# Designing a minibinder against a 4Fe-4S ferredoxin

A phenylalanine on a short helix of the target, a 4Fe-4S ferredoxin, lies at the heart of this site, where helices 2 and 3 of a 74-residue minibinder close around it. All structures here are modelled, so read every effect on binding as a prediction, not a measurement.

Target: MSEENEEEDLTRRRLLKLAERQKIKLPRGKVIIIKDRCKGCGFCIEFCPQGVLVQSEEFNALGYHPPKLVEEPPFKVCINCSFCTSICPEFAIFSIPLEEEEEKEYG

Starting binder: DEEIERILHILLRKAKRKKSARDRYEGLREATMEVIRLLRRRGKMSDRKLMRRVMRILIEEFIKAIEDIIEEQL

Computed backbone of the complex, before any changes:
């Protein structure tokens, strides 16, 4: 374990605090979930880089628990990384770009 | 498996050479899609160990790319 790793952690925390104060804008995404296509594999939840997808408590028509989006602005938000889009074997979830005007309404 | 990881690193290197933080981010999106397509074509989507290893690398690179976008705007 090097001192560089500890300094990187502290720098990262400081960077996020500065970004919050200066209202830095991130790439944003809008998540679309077609619940009845989901077969509950959990890939999108496990591999979301932002950690904003969780298992819902509802059952879809096939008897599975689809994912749901849980965001904590300003930084724990969908960034349109395309992980869920690419990895879902059923194409039950994907992201599209979020327009700046939609950002205000979407949250 | 070794070929997939080799291709992953080639694609990541290409994405990381782009000049702006936003361009590097978009390059990572493209690399992710290509790697996942490769895993699917090779029938490797059910190989949980390989999937976790590949996806962990991609996730770490995305976190760094987001930090670069923030840093560029400071």
């Amino acid at each position: 374990m090097s001192e560089e790793n500890e300094e990187e952690d502290l720098t990262r925390r400081r960077l996020l605090k500065l970004a919050e104060r200066q209202k830095i804008k991130l790439p944003r995404g809008k998540v679309i979930i077609i619940k009845d296509r989901c077969k509950g594999c959990g890939f999108c939840i496990e591999f979301c880089p932002q950690g904003v997808l969780v298992q819902s408590e509802e059952f879809n028509a096939l008897g599975y628990h689809p994912p749901k989006l849980v965001e904590e602005p300003p930084f724990k938000v969908c960034i349109n990384c395309s992980f869920c889009t690419s990895i879902c074997p059923e194409f039950a979830i994907f992201s599209i770009p979020l327009e700046e005007e939609e950002e205000k309404e979407y949250g | 498996d070794e070929e997939i990881e080799r291709i992953l690193h080639i694609l990541l290197r290409k994405a990381k050479r782009k000049k702006s933080a936003r361009d590097r981010y978009e390059g990572l999106r493209e690399a992710t899609m290509e790697v996942i397509r490769l895993l699917r074509r090779r029938g490797k989507m059910s190989d949980r160990k390989l999937m976790r290893r590949v996806m962990r690398i991609l996730i770490e690179e995305f976190i760094k790319a987001i930090e670069d976008i923030i840093e560029e705007q400071l």

That residue is target Phe83, set in a nonpolar patch with Phe47, Pro49 and Ile87. Swaps are always in the binder, and each mutant is compared with the baseline, the best design so far.

## 1. Positions 48 and 73

With proline in place of Arg48 and glycine in place of Gln73, predicted binding is roughly maintained, and the baseline stays. These ends of helix 3 give up a salt bridge to target Glu46 and a hydrogen bond to the target Lys25 backbone. New backbone bonds made by binder Arg22 and Arg40 may compensate.

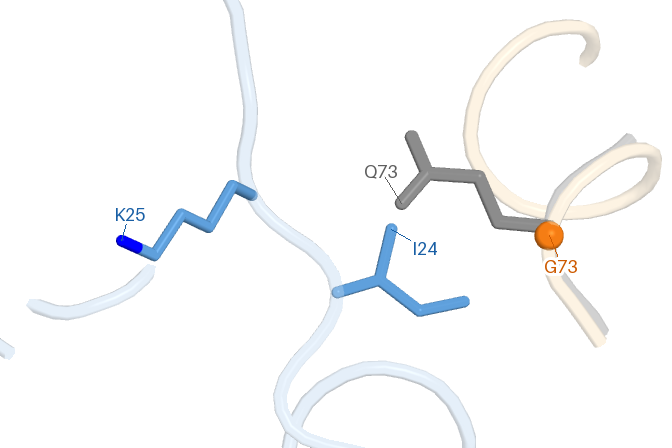
Glycine (orange) in place of Gln73 (gray), with target Ile24 and Lys25 (blue). Each close-up shows one of several predicted models, with close polar atoms joined by dashes; a bond that most other predictions lack is treated as absent in the text.

## 2. Positions 40 and 73

The thing to know about valine in place of Arg40 and tryptophan in place of Gln73 is that together they weaken the modelled interaction. Hydrogen bonds to the target backbone at Ser86 and Lys25 disappear, this time without replacements, which may explain the loss.

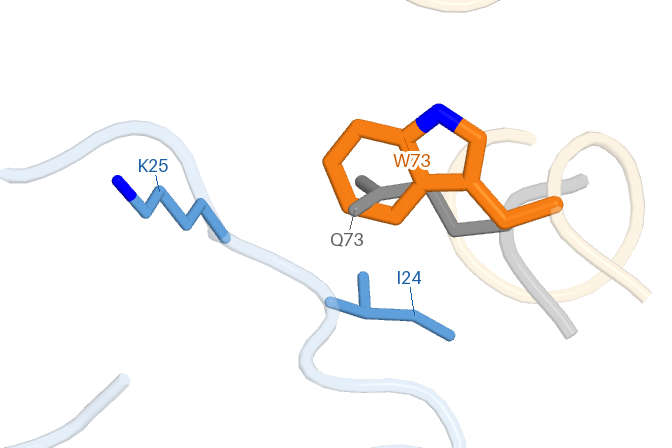
Tryptophan in place of Gln73, with target Ile24 and Lys25.

## 3. Positions 27 and 74

Binding with alanine in place of Gly27 and glutamine in place of Leu74 is predicted to improve, and both swaps enter the baseline. Neither new residue steadily touches the target, and the binder's tail releases target Leu18 and Ile24, so direct contacts do not explain the gain. Alanine may stabilize helix 2.

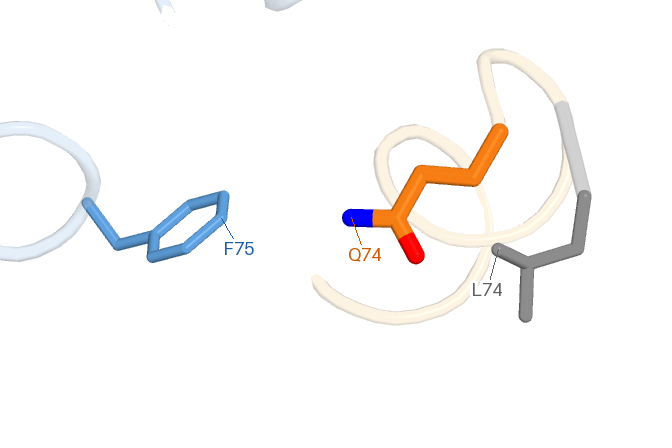
Glutamine in place of Leu74, with target Phe75 and the old binder overlaid on the new pose.

## 4. Positions 36 and 66

If valine goes in place of both Ile36 and Ile66, the baseline is expected to remain the better binder. Val36 keeps target Ser86 and adds Ile87, but Val66 only grazes target Leu26 and Ile79. The shorter side chain may leave helix 3 loosely seated on Ile79.

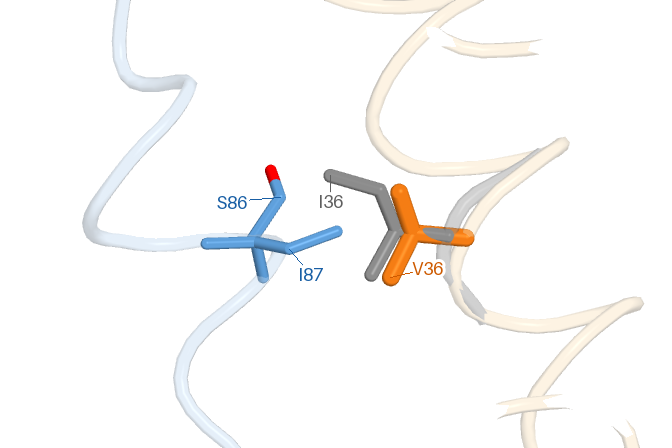
Valine in place of Ile36, with target Ser86 and Ile87 and the old binder overlaid on the new pose.

## 5. Positions 56 and 62

Given tyrosine in place of both Arg56 and Phe62, this mutant is predicted to bind far less tightly. Position 56 trades its salt bridge with target Glu46 for a hydrogen bond. Tyr62 bonds to the target Cys81 backbone but leaves Ile79. Either the lost charge or a hydroxyl in nonpolar surroundings could be costly.

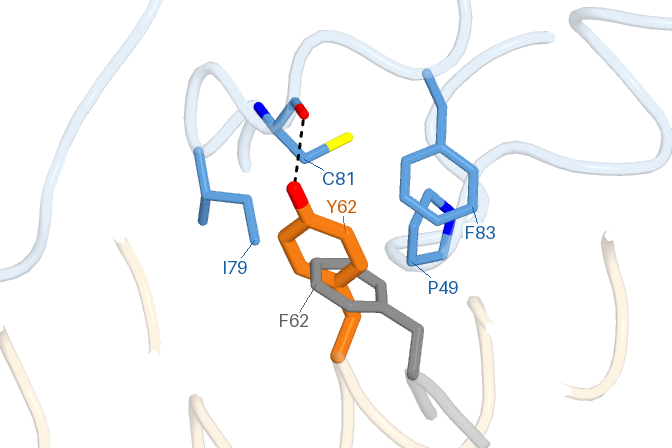
Tyrosine in place of Phe62, with target Pro49, Ile79, Cys81 and Phe83.

## 6. Positions 25 and 48

With serine in place of Tyr25 and alanine in place of Arg48, computed binding is reduced. The tyrosine rests against target Leu26 and Ile79, and the arginine against target Phe43. Both replacements seem too short to make lasting contact.

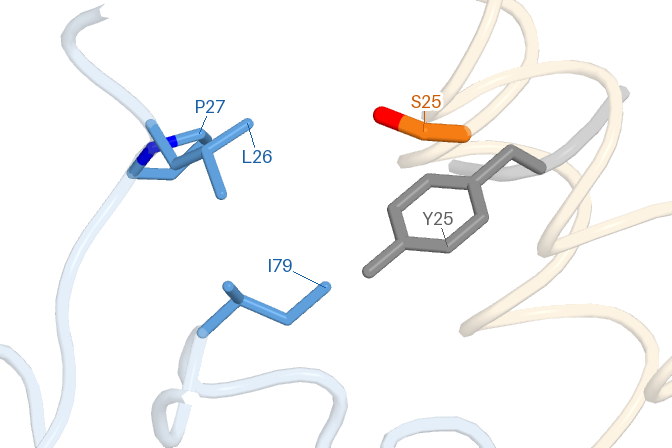
Serine in place of Tyr25, with target Leu26, Pro27 and Ile79.

## 7. Positions 59 and 63

The thing to know about valine in place of Ile59 and arginine in place of Ile63 is that the pair strengthens the predicted interaction. Both carry forward. Midway along helix 3, Val59 still meets target Phe47, Pro49 and Phe83, while Arg63 adds a hydrogen bond to that proline's backbone, a plausible source of the gain.

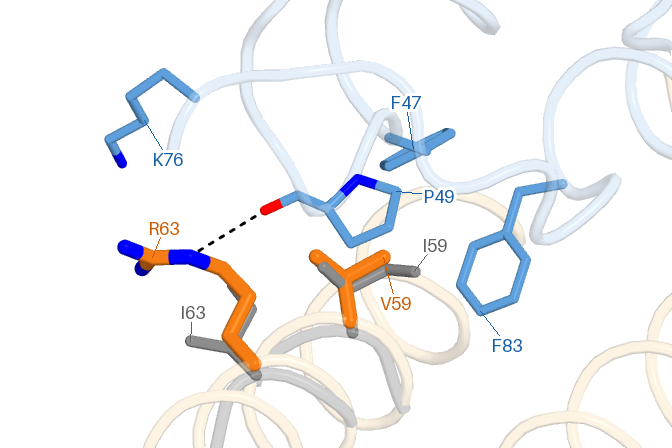
Valine in place of Ile59 and arginine in place of Ile63, with target Phe47, Pro49, Lys76 and Phe83.

## 8. Positions 29 and 62

Modelled binding with tryptophan in place of both Arg29 and Phe62 worsens sharply. Trp29 retains the bond to the target Cys81 backbone, and Trp62 keeps the phenylalanine's partners. The contacts explain little, though two bulky rings may crowd target Phe83.

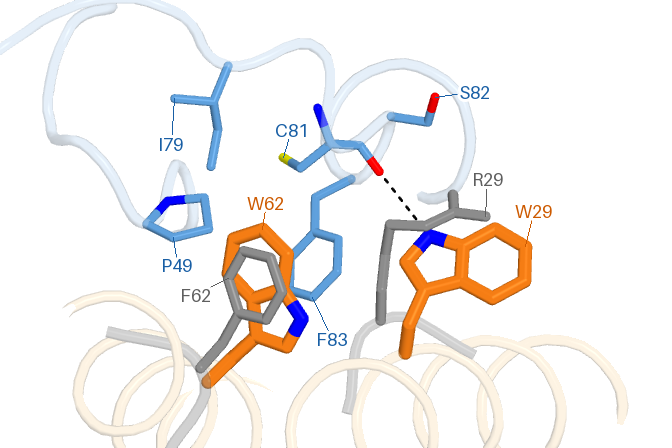
Tryptophan in place of Arg29 and Phe62, with target Pro49, Ile79, Cys81, Ser82 and Phe83.

## 9. Positions 52 and 62

If methionine goes in place of Arg52 and aspartate in place of Phe62, the baseline is predicted to be much the better binder. Met52 cannot keep the salt bridge to target Glu46. Asp62 loses target Ile79 and Cys81 and brings a charge against Pro49 and Phe83, where shedding its water is probably expensive.

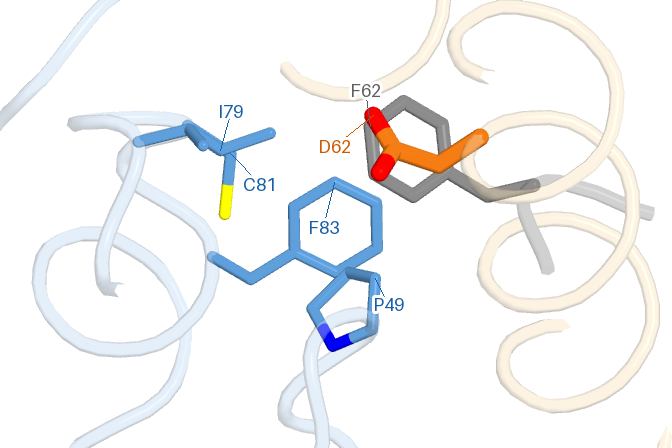
Aspartate in place of Phe62, with target Pro49, Ile79, Cys81 and Phe83.

## 10. Positions 33 and 69

Given alanine in place of Met33 and methionine in place of Ile69, this mutant is expected to bind less tightly. Met33 spans target Ser82, Phe83 and Ser86, whereas alanine merely brushes Ser86. Met69 adds target Pro27, without a net benefit for the pair.

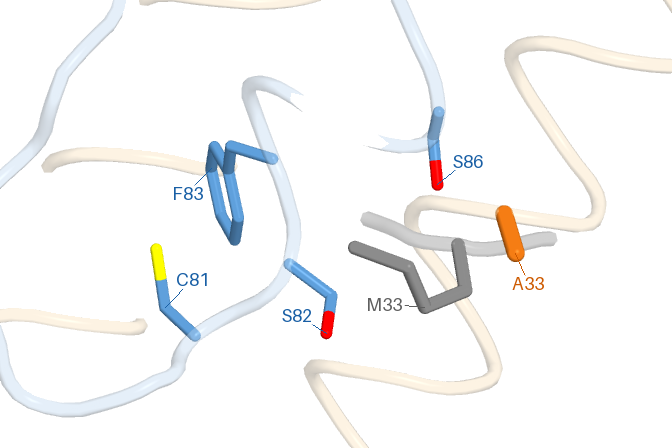
Alanine in place of Met33, with target Cys81, Ser82, Phe83 and Ser86.

## 11. Positions 33 and 62

With alanine in place of Met33 and methionine in place of Phe62, predicted binding is enhanced, making this the baseline. Met62 keeps target Pro49, Ile79, Cys81 and Phe83, perhaps fitting them more easily than a rigid ring. Ala33 also appears in the previous mutant, so its companion swap seems to decide the outcome.

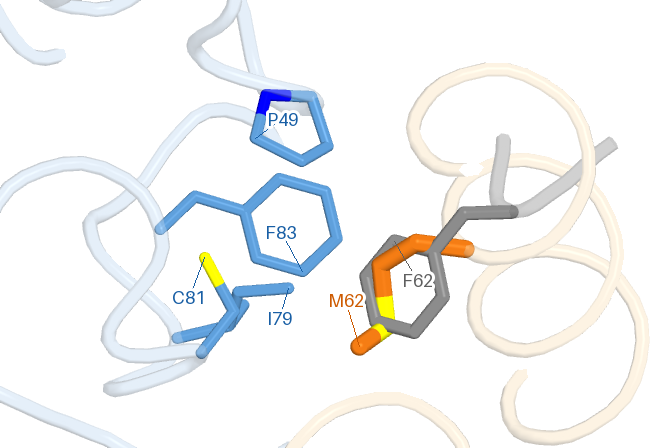
Methionine in place of Phe62, with target Pro49, Ile79, Cys81 and Phe83.

## 12. Positions 66 and 73

The thing to know about leucine in place of Ile66 and tryptophan in place of Gln73 is that they greatly weaken the computed interaction. Leu66 keeps target Ile79 and adds Gln50. Trp73 abandons target Ile24 and the Lys25 backbone bond, only skimming Lys23, which may unfasten this end of helix 3.

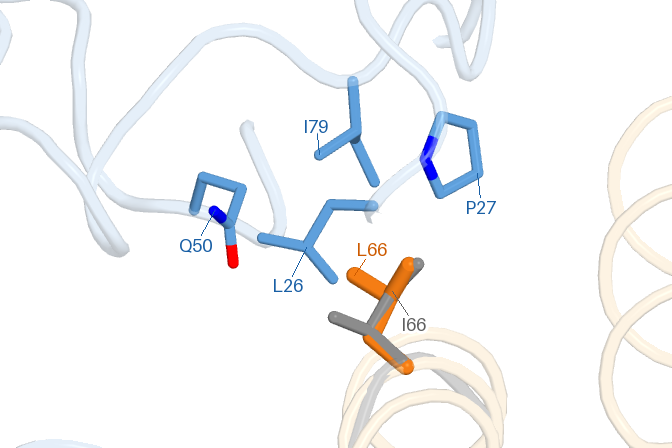
Leucine in place of Ile66, with target Leu26, Pro27, Gln50 and Ile79 and the old binder overlaid on the new pose.

## 13. Positions 52 and 59

Binding with tyrosine in place of Arg52 and isoleucine in place of Val59 is predicted to worsen. Isoleucine touches the same residues as valine, while tyrosine turns the salt bridge with target Glu46 into a hydrogen bond. That acid may prefer a charged partner.

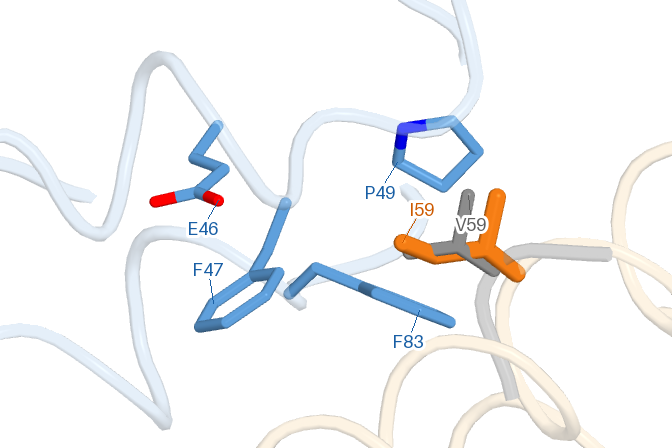
Isoleucine in place of Val59, with target Glu46, Phe47, Pro49 and Phe83.

## 14. Positions 22 and 36

If methionine goes in place of Arg22 and alanine in place of Ile36, the baseline is outperformed in predicted binding, so both helix 2 swaps are kept. Met22 preserves contact with target Pro27. Ala36 keeps target Ser86 but releases Ile87, which binder Met45 now reaches, possibly because alanine leaves room.

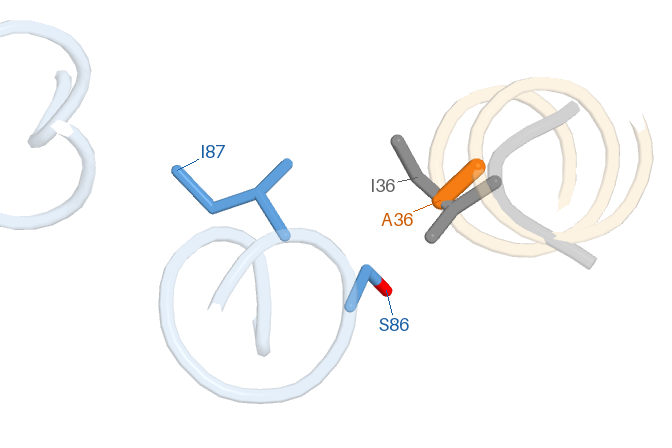
Alanine in place of Ile36, with target Ser86 and Ile87.

## 15. Positions 36 and 63

Given histidine in place of Ala36 and tryptophan in place of Arg63, this mutant is expected to bind much less tightly. His36 reaches target Ile87 while binder Met51 loses it. Trp63 still bonds to the target Pro49 backbone but no longer lies against that residue. The added bulk may disturb the fit.

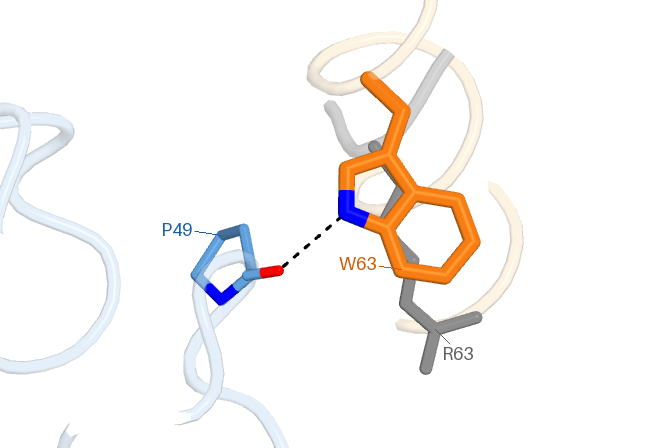
Tryptophan in place of Arg63, with target Pro49.

## 16. Positions 29 and 55

With tyrosine in place of Arg29 and isoleucine in place of Met55, modelled binding is greatly reduced. Tyr29 lacks the arginine's hydrogen bonds to target Ser82 and the Asn80 backbone, and branched Ile55 falls short of target Phe83. Both losses could matter.

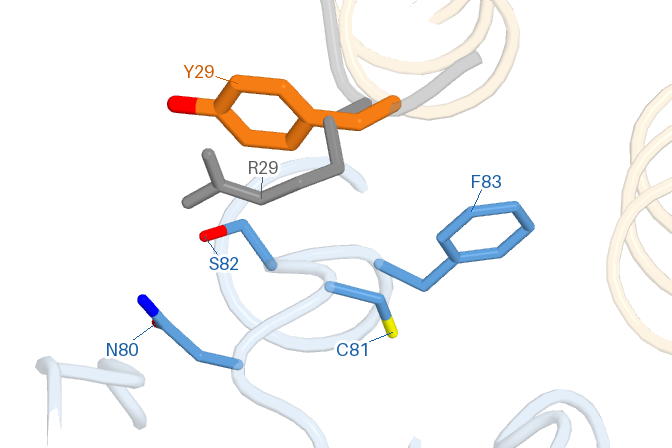
Tyrosine in place of Arg29, with target Asn80, Cys81, Ser82 and Phe83.

## 17. Positions 29 and 55

The thing to know about asparagine in place of Arg29 and lysine in place of Met55 is that they severely weaken the predicted interaction. The short Asn29 misses the same hydrogen bonds. Lys55 bonds to the target Glu46 backbone and leaves Phe83 and Ile87, suggesting that its charge avoids the nonpolar patch.

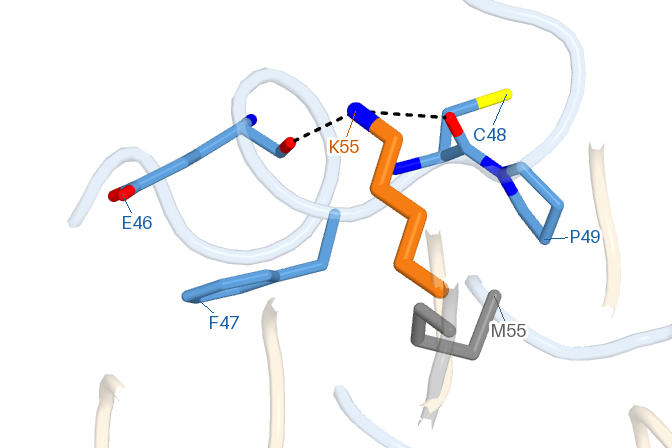
Lysine in place of Met55, with target Glu46, Phe47, Cys48 and Pro49 and the old binder overlaid on the new pose.

## 18. Positions 29 and 62

Computed binding with histidine in place of Arg29 and tryptophan in place of Met62 worsens greatly. His29 preserves the bonds to target Asn80 and Ser82, and Trp62 adds target Cys81, so their own contacts do not explain it. Binder Tyr25, Arg52 and Arg63 lose some packing, perhaps because the large ring shifts the helices.

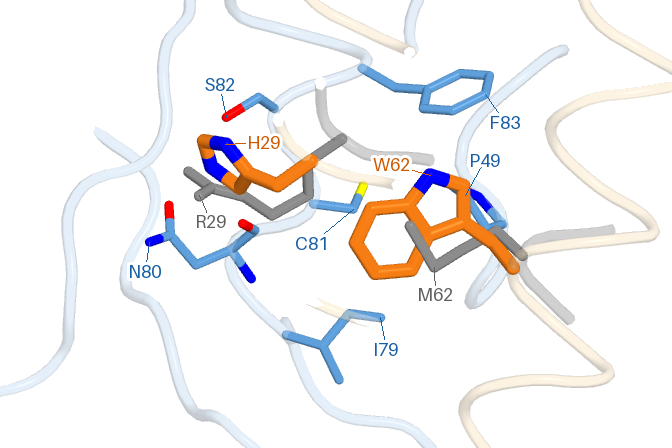
Histidine in place of Arg29 and tryptophan in place of Met62, with target Pro49 and Ile79 through Phe83.

## 19. Positions 25 and 70

If methionine goes in place of Tyr25 and arginine in place of Ile70, the baseline is roughly matched in predicted binding, and it stays. Met25 retains only target Pro27, losing backbone bonds at Ile79 and Asn80. A new bond from Arg70 to the target Phe75 backbone may offset this.

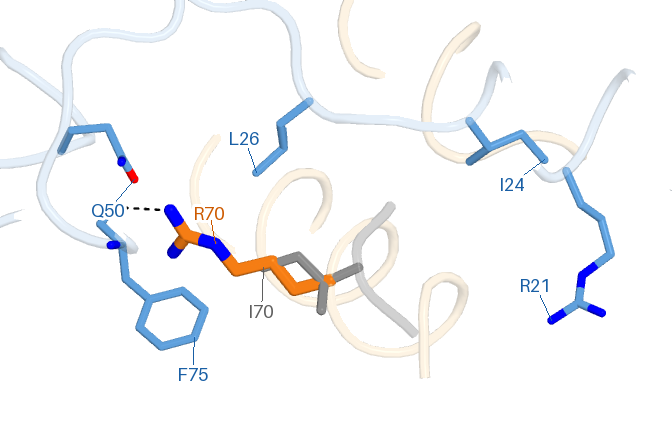
Arginine in place of Ile70, with target Arg21, Ile24, Leu26, Gln50 and Phe75.

## The resulting design

Mutant 14 is the best overall, with a confidently modelled interface and far better predicted binding than the start. It carries Met22, Ala27, Ala33, Ala36, Val59, Met62, Arg63 and Gln74.

Final binder: DEEIERILHILLRKAKRKKSAMDRYEALREATAEVARLLRRRGKMSDRKLMRRVMRILVEEMRKAIEDIIEEQQ

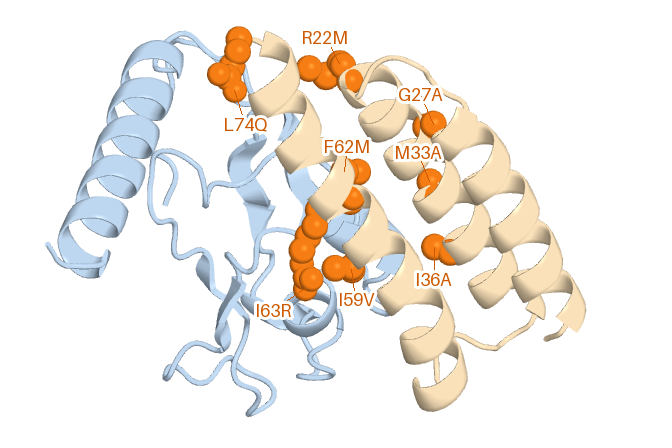
The final complex, with the target pale blue, the binder pale orange and side chains that differ from the start as orange spheres.

## What this target wants

Because the swaps come in pairs, preferences at single positions are inferences. The predictions favor moderately sized nonpolar side chains over target Phe83 and its neighbors, supplied by binder Met55, Leu58, Val59 and Met62, with Ile66 against target Ile79. Small alanines are accommodated at binder positions 33 and 36.

Around this core, they favor long polar side chains. Binder Arg52 pairs with target Glu46, while binder Arg29, Arg40, Arg63 and Gln73 bond to the target backbone. Binder Tyr25, Arg48 and Gln73 appear replaceable when other contacts compensate.

The predictions argue against charge at binder positions 55 and 62, tyrosine or tryptophan at 62, tryptophan at 63 or 73, and giving up Arg29 or Arg52.